The site on UPF0250 protein HKO88_09215, from a Xanthomonadales bacterium, posed a problem of mixed chemistry. Its strands offered greasy and aromatic side chains alongside positive charges, while a neighboring loop was rich in serine hydroxyls. A nanobody had to cover the oily surface without leaving the polar groups short of partners.

The target sequence was: MASVNPPKNTQNEQETLFEFPCKFPVKAMGRDEKSLEALVTGIVLRHAELWMDEPVTTIPSSSGTYLSVTVTIEATSKPQLDRIYQDLTDCEQVLIAL

The starting nanobody was: QVQLVESGGGLVQAGGSLRLSCAASGSTSGVLIEGWYRQAPGKQRELVATIAIFGKTDYADSVKGRFTISRDNAKNTVYLQMNSLKPEDTAVYYCRHVKEEGGRLIDYWGQGTQVTVSS

The predicted pose of the binder on its target:
């Protein structure tokens, strides 16, 4: 596959590259369903490793219905993060990825 | 703080339409999800529709294709357009905001507005 791109603007890459590797909390929210934590965790860990084996955490909304899942990773590059967030955004059960 | 005021409910014949409005007073900073729930007498409150901060929508199966959620950011108002109404849509409809405050997810609810669909 050949791709013709204009000259790359490296400003965003420079803003992120000087801080890698780093501890990065990936957050995703969706309905509070049995599968949400496993889905989010599976997506994130396809591309990254947990930061120091920190456990995946969850916070439900105060009235229920929604769950925020945090997977804290060792982020190694901006393209890695972009792949994670693209996959989270593509997941039907994920309403918000932060 | 957010205060939510619903309007637009009422009595309508089956097959008709209503548009519910949820006006928010206060700051929308930190609001992640806005939505509509409903509760019929003797039943649990159930999700009808939500719209997330980045635009992703979610609908109960029973209302898909008939109801549309939308947001007017300039007016801090969320709408529920309800078409092809059925008697089983009769319920009190509640607006909900889910807001992130201090690392927690806090819910705000409106007072509810009655929708009655006659056959």
């Amino acid at each position: 596959m050949a791709s013709v791109n204009p000259p790359k603007n490296t400003q965003n890459e420079q803003e992120t590259l000087f801080e890698f590797p780093c501890k990065f909390p990936v957050k995703a929210m969706g309905r509070d369903e049995k599968s949400l934590e496993a889905l989010v965790t599976g997506i994130v860990l396809r591309h990254a490793e947990l930061w120091m084996d920190e456990p995946v955490t969850t916070i439900p909304s105060s009235s229920g219905t929604y769950l925020s899942v945090t997977v804290t990773i060792e982020a190694t590059s901006k393209p890695q993060l972009d792949r994670i967030y693209q996959d989270l955004t593509d997941c039907e059960q994920v309403l918000i990825a932060l | 703080q957010v205060q939510l005021v619903e309007s637009g409910g009422g009595l309508v014949q089956a097959g008709g339409s209503l548009r519910l409005s949820c006006a928010a007073s206060g700051s929308t900073s930190g609001v992640l999800i806005e939505g509509w729930y409903r509760q019929a007498p003797g039943k649990q409150r159930e999700l009808v529709a939500t719209i997330a901060i980045f635009g992703k929508t979610d609908y109960a199966d029973s209302v898909k294709g008939r109801f549309t959620i939308s947001r007017d950011n300039a007016k801090n108002t969320v709408y529920l357009q309800m078409n092809s109404l059925k008697p089983e849509d009769t319920a009190v409809y509640y607006c909900r905001h889910v807001k992130e405050e201090g690392g927690r997810l806090i819910d705000y609810w409106g007072q509810g507005t009655q929708v009655t669909v006659s056959s």

Residues are numbered sequentially along each chain, not by an antibody scheme. Every structure and binding outcome here was computed, and none was measured. Each design was made from the best one so far, the baseline, and compared with it.

## Design 1: E100W

We began in the binder's CDR3, where E100 formed a salt bridge with the target's K27. The E100W variant showed a loss in predicted affinity, so the starting design stayed as baseline. The complex could not be modelled reliably. Tryptophan removed a charge and added much bulk, and either may have mattered.

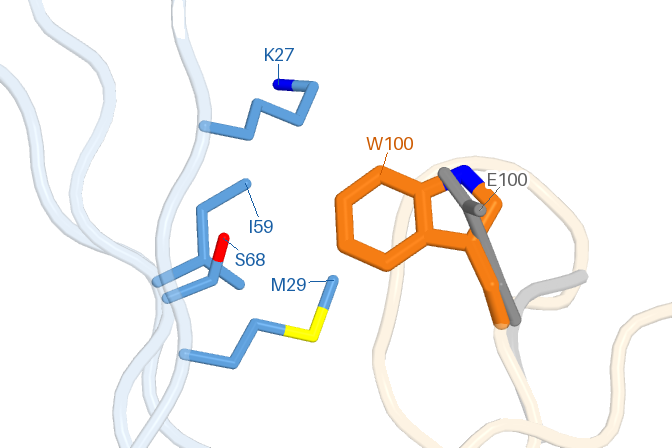
E100W near target K27, M29, I59 and S68, with the old side chain gray, the new one orange and target residues blue. These views use one predicted model apiece and draw its polar contacts as dashes; the text follows the consensus of the predictions, so the two can differ.

## Design 2: L32Y and R96Y

In CDR1, L32 rested against the target's M29. In CDR3, R96 lay against target Y66 and hydrogen-bonded to S61, T65 and the backbone of G64. Together, L32Y and R96Y were a likely improvement, and they became the baseline.

Y32 reached beyond M29 to target I96 and L98, while Y96 kept only the Y66 contact. Nearby, binder Y37 moved its hydrogen bond from target Y66 to T65, and binder T50 took up Y66. Wider hydrophobic coverage may have helped, but neither substitution could be credited alone.

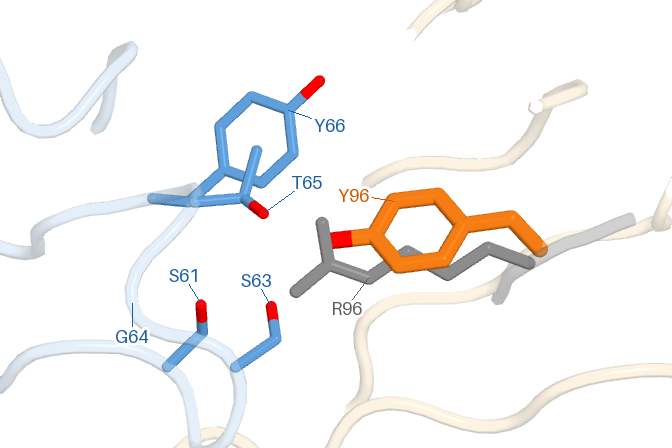
R96Y beside target S61, S63, G64, T65 and Y66.

## Design 3: R104K

Next came R104K, at a CDR3 residue that only grazed the target's I59. Predicted affinity held steady, and the baseline stood. Lysine grazed I59 too, as one might expect when one long, positive side chain replaces another at the rim of an interface.

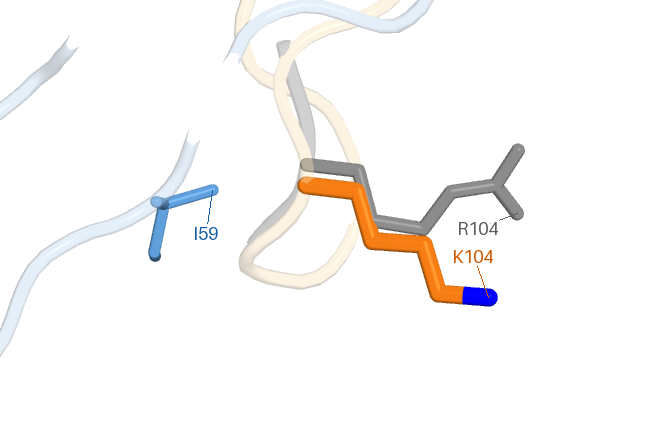
R104K near target I59.

## Design 4: D58E

In CDR2, D58 formed a salt bridge with the target's R31. The D58E variant came out level in predicted affinity and was not kept. Glutamate preserved the bridge and leaned against target R31 and L95, while binder T50 lost its hydrogen bond to target Y66. The charge pair apparently tolerated an extra methylene without profiting from it.

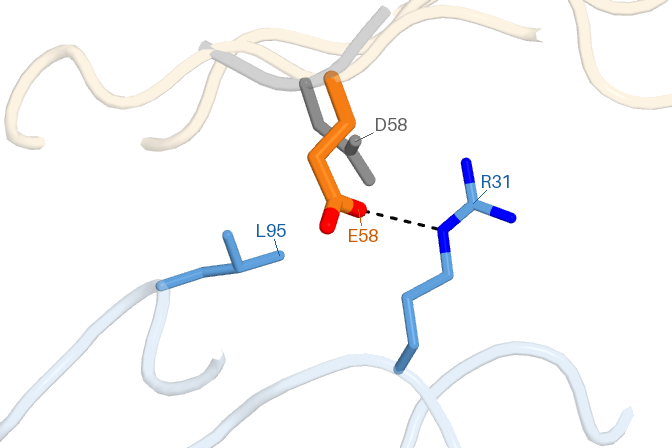
D58E with target R31 and L95.

## Design 5: D107N

D107, in CDR3, sat against the target's serine loop, hydrogen-bonding to S62 and to both the side chain and backbone of S63. D107N was likely a setback, and we left it behind. Asparagine still bonded to both serines, but lost the S63 backbone bond and the close fit against that residue. A charged carboxylate probably accepted the loop's hydrogen bonds better than a neutral amide.

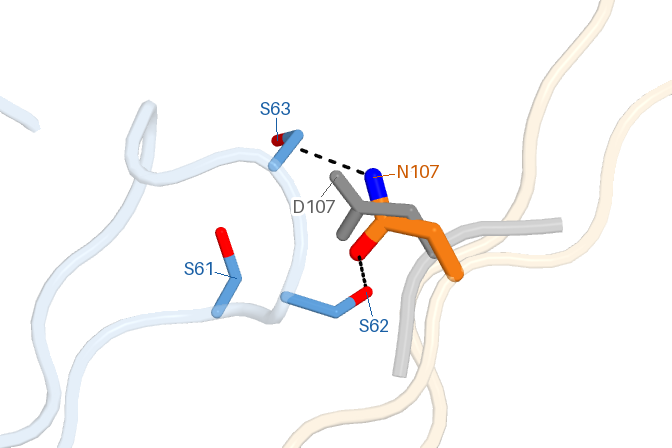
D107N beside target S61, S62 and S63.

## Design 6: Y32H

Back in CDR1, Y32 covered the target's M29, I96 and L98. With Y32H, modelled affinity held steady, so tyrosine stayed. Histidine covered the same residues, suggesting that a smaller, more polar ring could do this job.

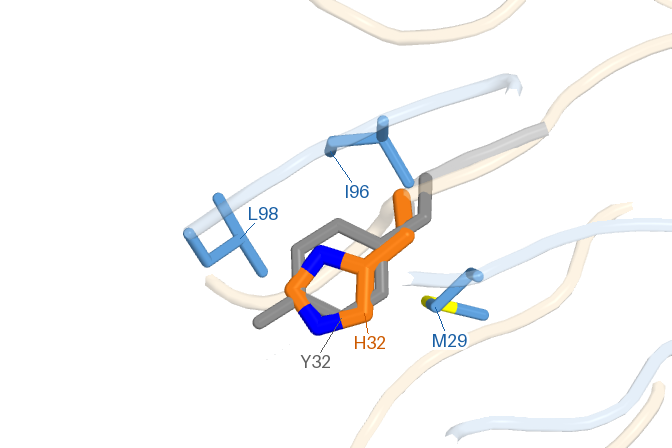
Y32H against target M29, I96 and L98.

## Design 7: Y96N

The binder's Y96 lay against the target's Y66. The Y96N variant brought a large gain in predicted affinity and became the baseline.

Asparagine itself hardly reached Y66. The new contacts appeared elsewhere: framework L47 met target R31, binder K56 met target V94, and binder L105 met target M29. Perhaps a smaller side chain let the surfaces settle together, although the contacts did not fully explain so large an effect.

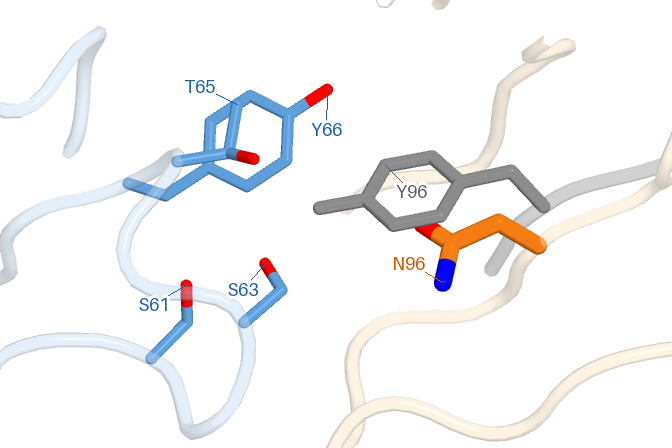
Y96N near target S61, S63, T65 and Y66.

## Design 8: I33Y

In CDR1, I33 nestled among the target's M29, Y66 and I96. I33Y was likely a major setback and was dropped. Tyrosine kept those neighbors and added target L95, but the contacts just gained by binder K56 and L105 disappeared. The ring may have been too large for this spot, propping the surrounding interface apart.

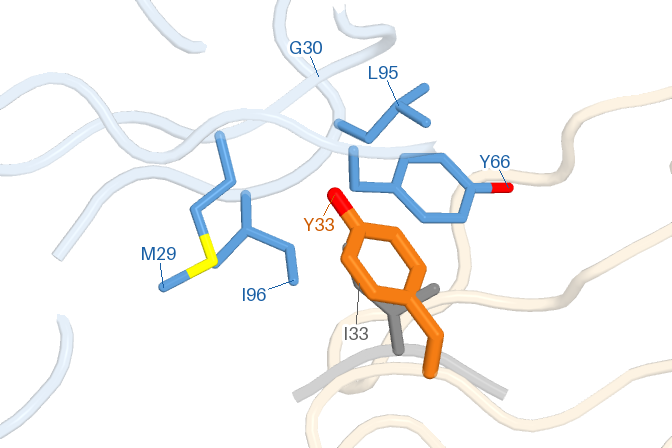
I33Y among target M29, G30, Y66, L95 and I96.

## Design 9: D107G

In this baseline, binder D107 hydrogen-bonded to the side chains and backbones of both target S62 and S63. With D107G, predicted affinity fell sharply, and the baseline stood. Of those bonds, glycine kept only the one from its own backbone to S62. The aspartate side chain had evidently done most of the gripping, and glycine may also have loosened CDR3.

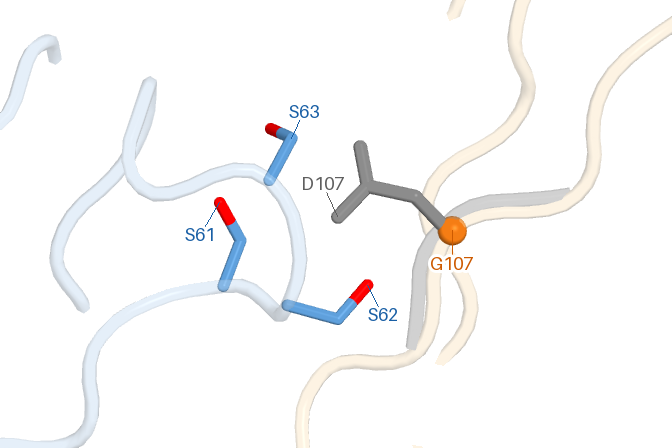
D107G beside target S61, S62 and S63.

## Design 10: I33H

We returned to binder I33 and its hydrophobic seat among target M29, Y66 and I96. The I33H variant suffered a large loss in predicted affinity and was discarded. No trustworthy binding geometry emerged. Taken with tyrosine, histidine suggested that a flat ring carrying polar atoms was a poor replacement for a compact, branched hydrocarbon here.

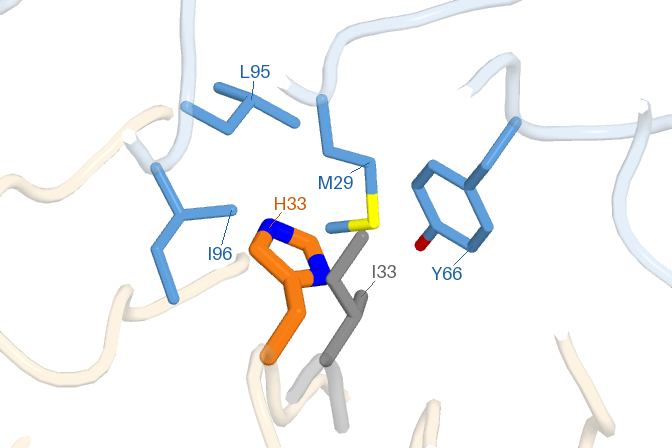
I33H near target M29, Y66, L95 and I96.

## Design 11: K56L

In CDR2, K56 lay along the target's V94 and L95 and hydrogen-bonded to the backbone of T89, C91 and V94, just where a helix ended. K56L was likely a severe setback and was not kept. The model could not place this variant with confidence. Lysine's ammonium group suits exposed backbone carbonyls, and the shorter, nonpolar leucine presumably left them unpartnered.

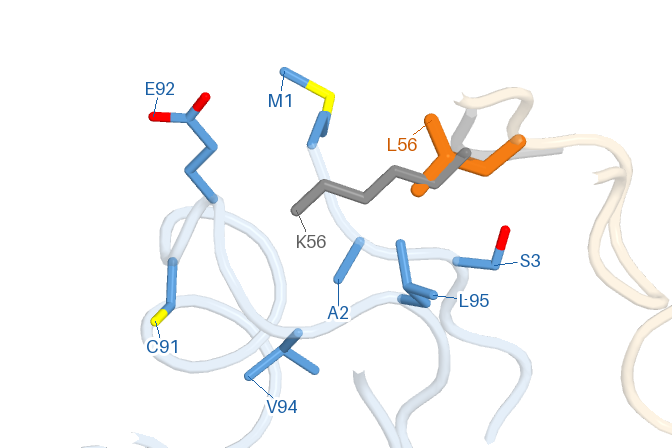
K56L near target C91, E92, V94 and L95, with M1, A2 and S3 also drawn.

## Design 12: T50G

T50, also in CDR2, pressed against the target's Y66 and hydrogen-bonded to it. With T50G, predicted affinity rose, and this became the baseline.

Glycine scarcely touched Y66, but binder D58 now fitted against target R31 and L95, while the binder's K56 slipped off target V94 and its L105 off target M29. Extra room around Y66 may have been worth more than the hydrogen bond, echoing what we saw at binder position 96.

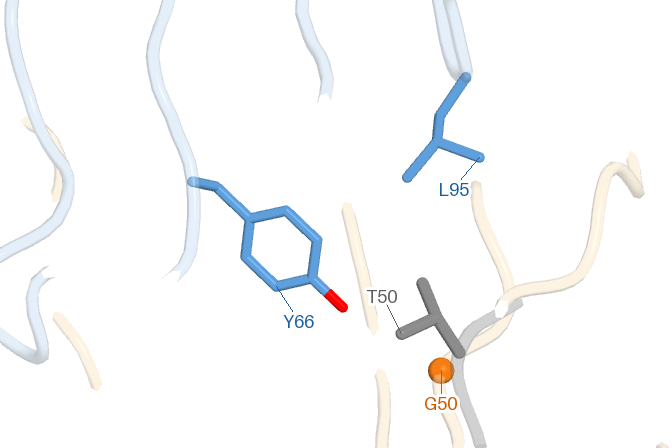
T50G near target Y66 and L95.

## Design 13: G50H

The binder's new G50 had almost no contact with the target's Y66. The G50H variant showed a loss in predicted affinity, so glycine stayed. Histidine hydrogen-bonded to Y66 and touched target R31 and L95. However, binder D58 lost its salt bridge to R31, and binder Y37 stopped resting on target T65. The ring seemed to make its contacts at its neighbors' expense.

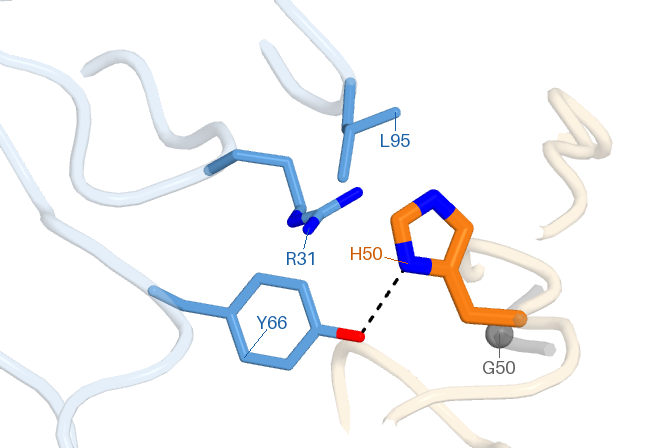
G50H among target R31, Y66 and L95.

## Design 14: D58Y and E100Y

Binder D58 formed a salt bridge with target R31 and touched L95, while binder E100 paired with target K27. The combination of D58Y and E100Y was a likely setback and was dropped. Y58 lay against R31 and hydrogen-bonded to it, whereas Y100 only brushed target K27 and I59. Losing both charge pairs was a plausible cause, though the cost could not be divided between them.

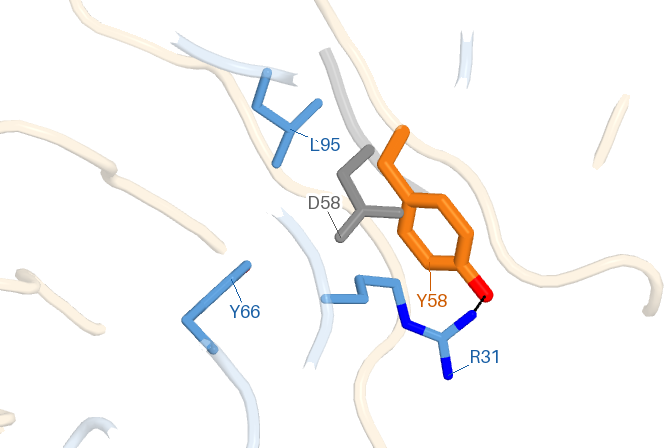
D58Y with target R31, Y66 and L95.

## Design 15: D107L

D107L again replaced the binder aspartate that bonded to target S62 and S63. Predicted affinity fell steeply, and the baseline was unchanged. Leucine touched target S61 and S63 but made no hydrogen bonds, even through its backbone. Filling the space was apparently not enough for a loop lined with polar groups.

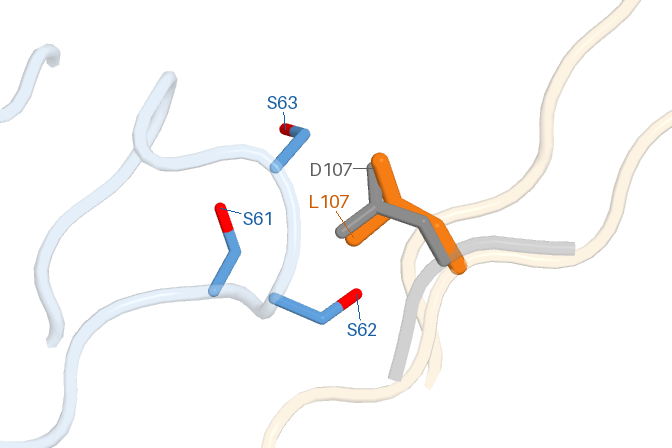
D107L against target S61, S62 and S63.

## Design 16: L105Y

In CDR3, L105 rested on the target's P60 and S61 and shared a backbone hydrogen bond with S62. The L105Y variant was about even in predicted affinity and was not adopted. Tyrosine kept the backbone bond, spread across target M29, I59, S61 and S68, and hydrogen-bonded to S68. Meanwhile, binder E100 lost its salt bridge with target K27, so the gains and losses may have cancelled.

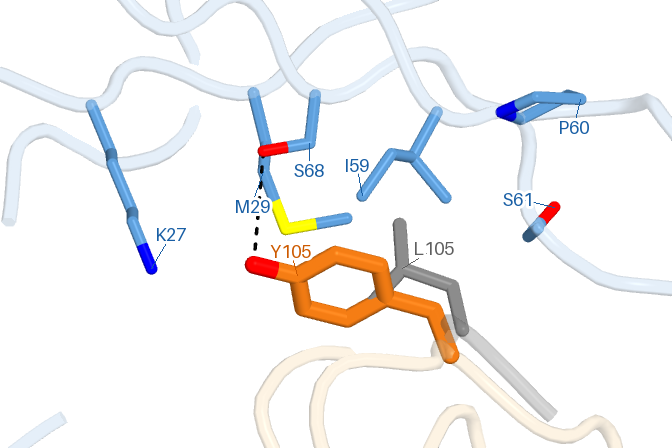
L105Y among target K27, M29, I59, P60, S61 and S68.

## Design 17: Y32F

Binder Y32 still lay over the target's M29, I96 and L98. Y32F was likely a wash, and tyrosine remained. Phenylalanine made the same contacts. As with histidine, this suggested that the ring did the work and the hydroxyl was dispensable.

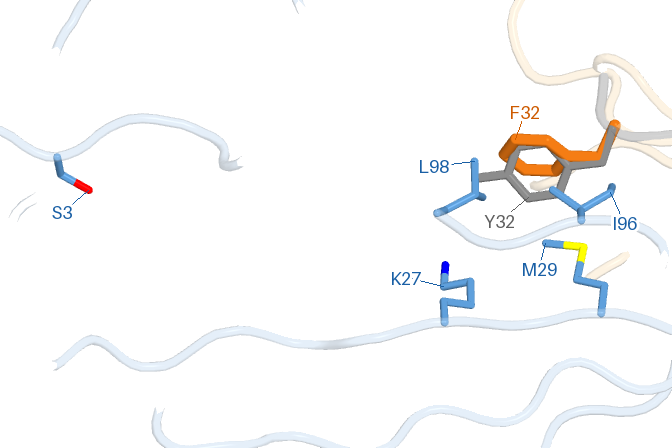
Y32F near target S3, K27, M29, I96 and L98.

## Design 18: Y59P

In CDR2, Y59 hydrogen-bonded through its backbone to the target's R31. With Y59P, computed affinity held steady, and so did the baseline. Proline lost that bond and made only glancing contact with R31. The bond probably contributed little, perhaps because binder D58 already held that arginine.

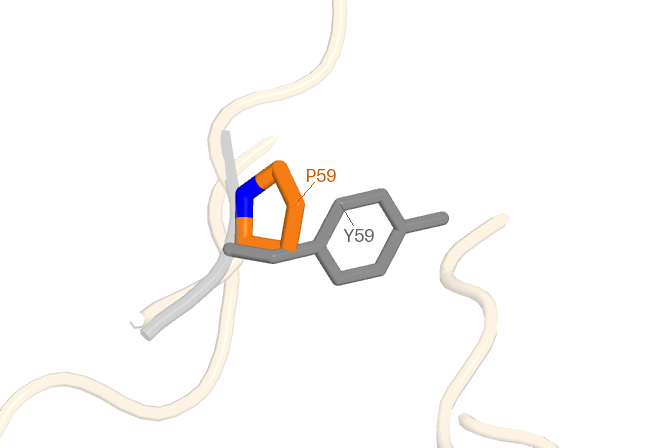
Y59P, with no target residue close enough to be drawn.

## Design 19: D107R

D107R reversed the charge of the binder residue that gripped target S62 and S63. The variant showed a large loss in predicted affinity and was discarded. Its placement on the target was too uncertain to read contacts from. Arginine is long and donates hydrogen bonds, so it probably could not stand in for a short acceptor.

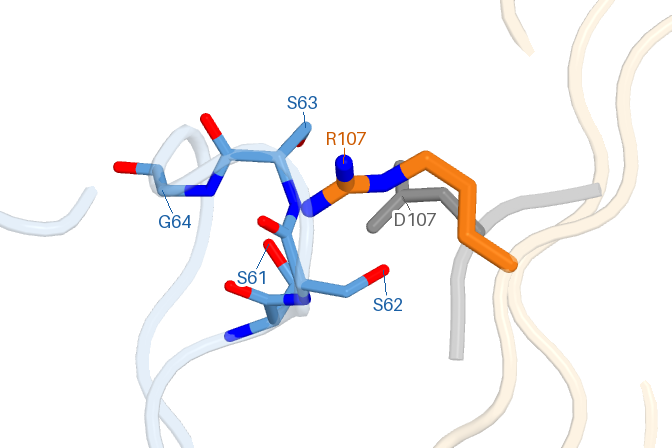
D107R laid onto the baseline's pose, beside target S61, S62, S63 and G64.

## What the predictions favored

The best design overall was design 12, which differed from the start by L32Y, T50G and R96N. It was predicted to bind far better than the starting nanobody, and its interface was modelled with confidence.

Its sequence was: QVQLVESGGGLVQAGGSLRLSCAASGSTSGVYIEGWYRQAPGKQRELVAGIAIFGKTDYADSVKGRFTISRDNAKNTVYLQMNSLKPEDTAVYYCNHVKEEGGRLIDYWGQGTQVTVSS

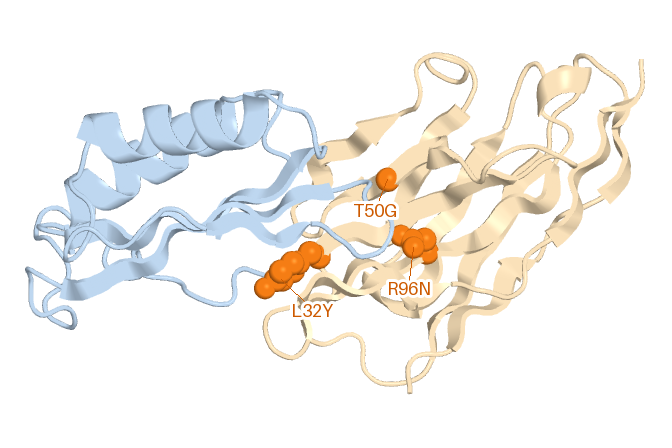
The whole final complex, with the target pale blue, the binder pale orange and the side chains that differ from the start as orange spheres.

The predictions favored polar anchors flanking a hydrophobic center. The target's S62 and S63 called for the binder's D107, and every replacement tried there did worse. The target's backbone at T89, C91 and V94 favored the long, positive K56 over leucine. Target R31 was served equally by aspartate or glutamate at binder position 58, and target K27 paired with binder E100, though that bridge looked more negotiable.

In the center, target Y66 and I96 favored the compact binder I33 over the rings tried. Binder position 32 accepted tyrosine, phenylalanine or histidine over target M29, I96 and L98. Binder A52 and F54 covered the same patch but were never varied, while positions 59, 104 and 105 tolerated the substitutions tried.

Around target Y66, the predictions favored leaving room, with glycine at binder position 50 and asparagine at 96. What they argued against was crowding that tyrosine, or trading a well-placed charge for bulk, even when the larger side chain touched more of the target.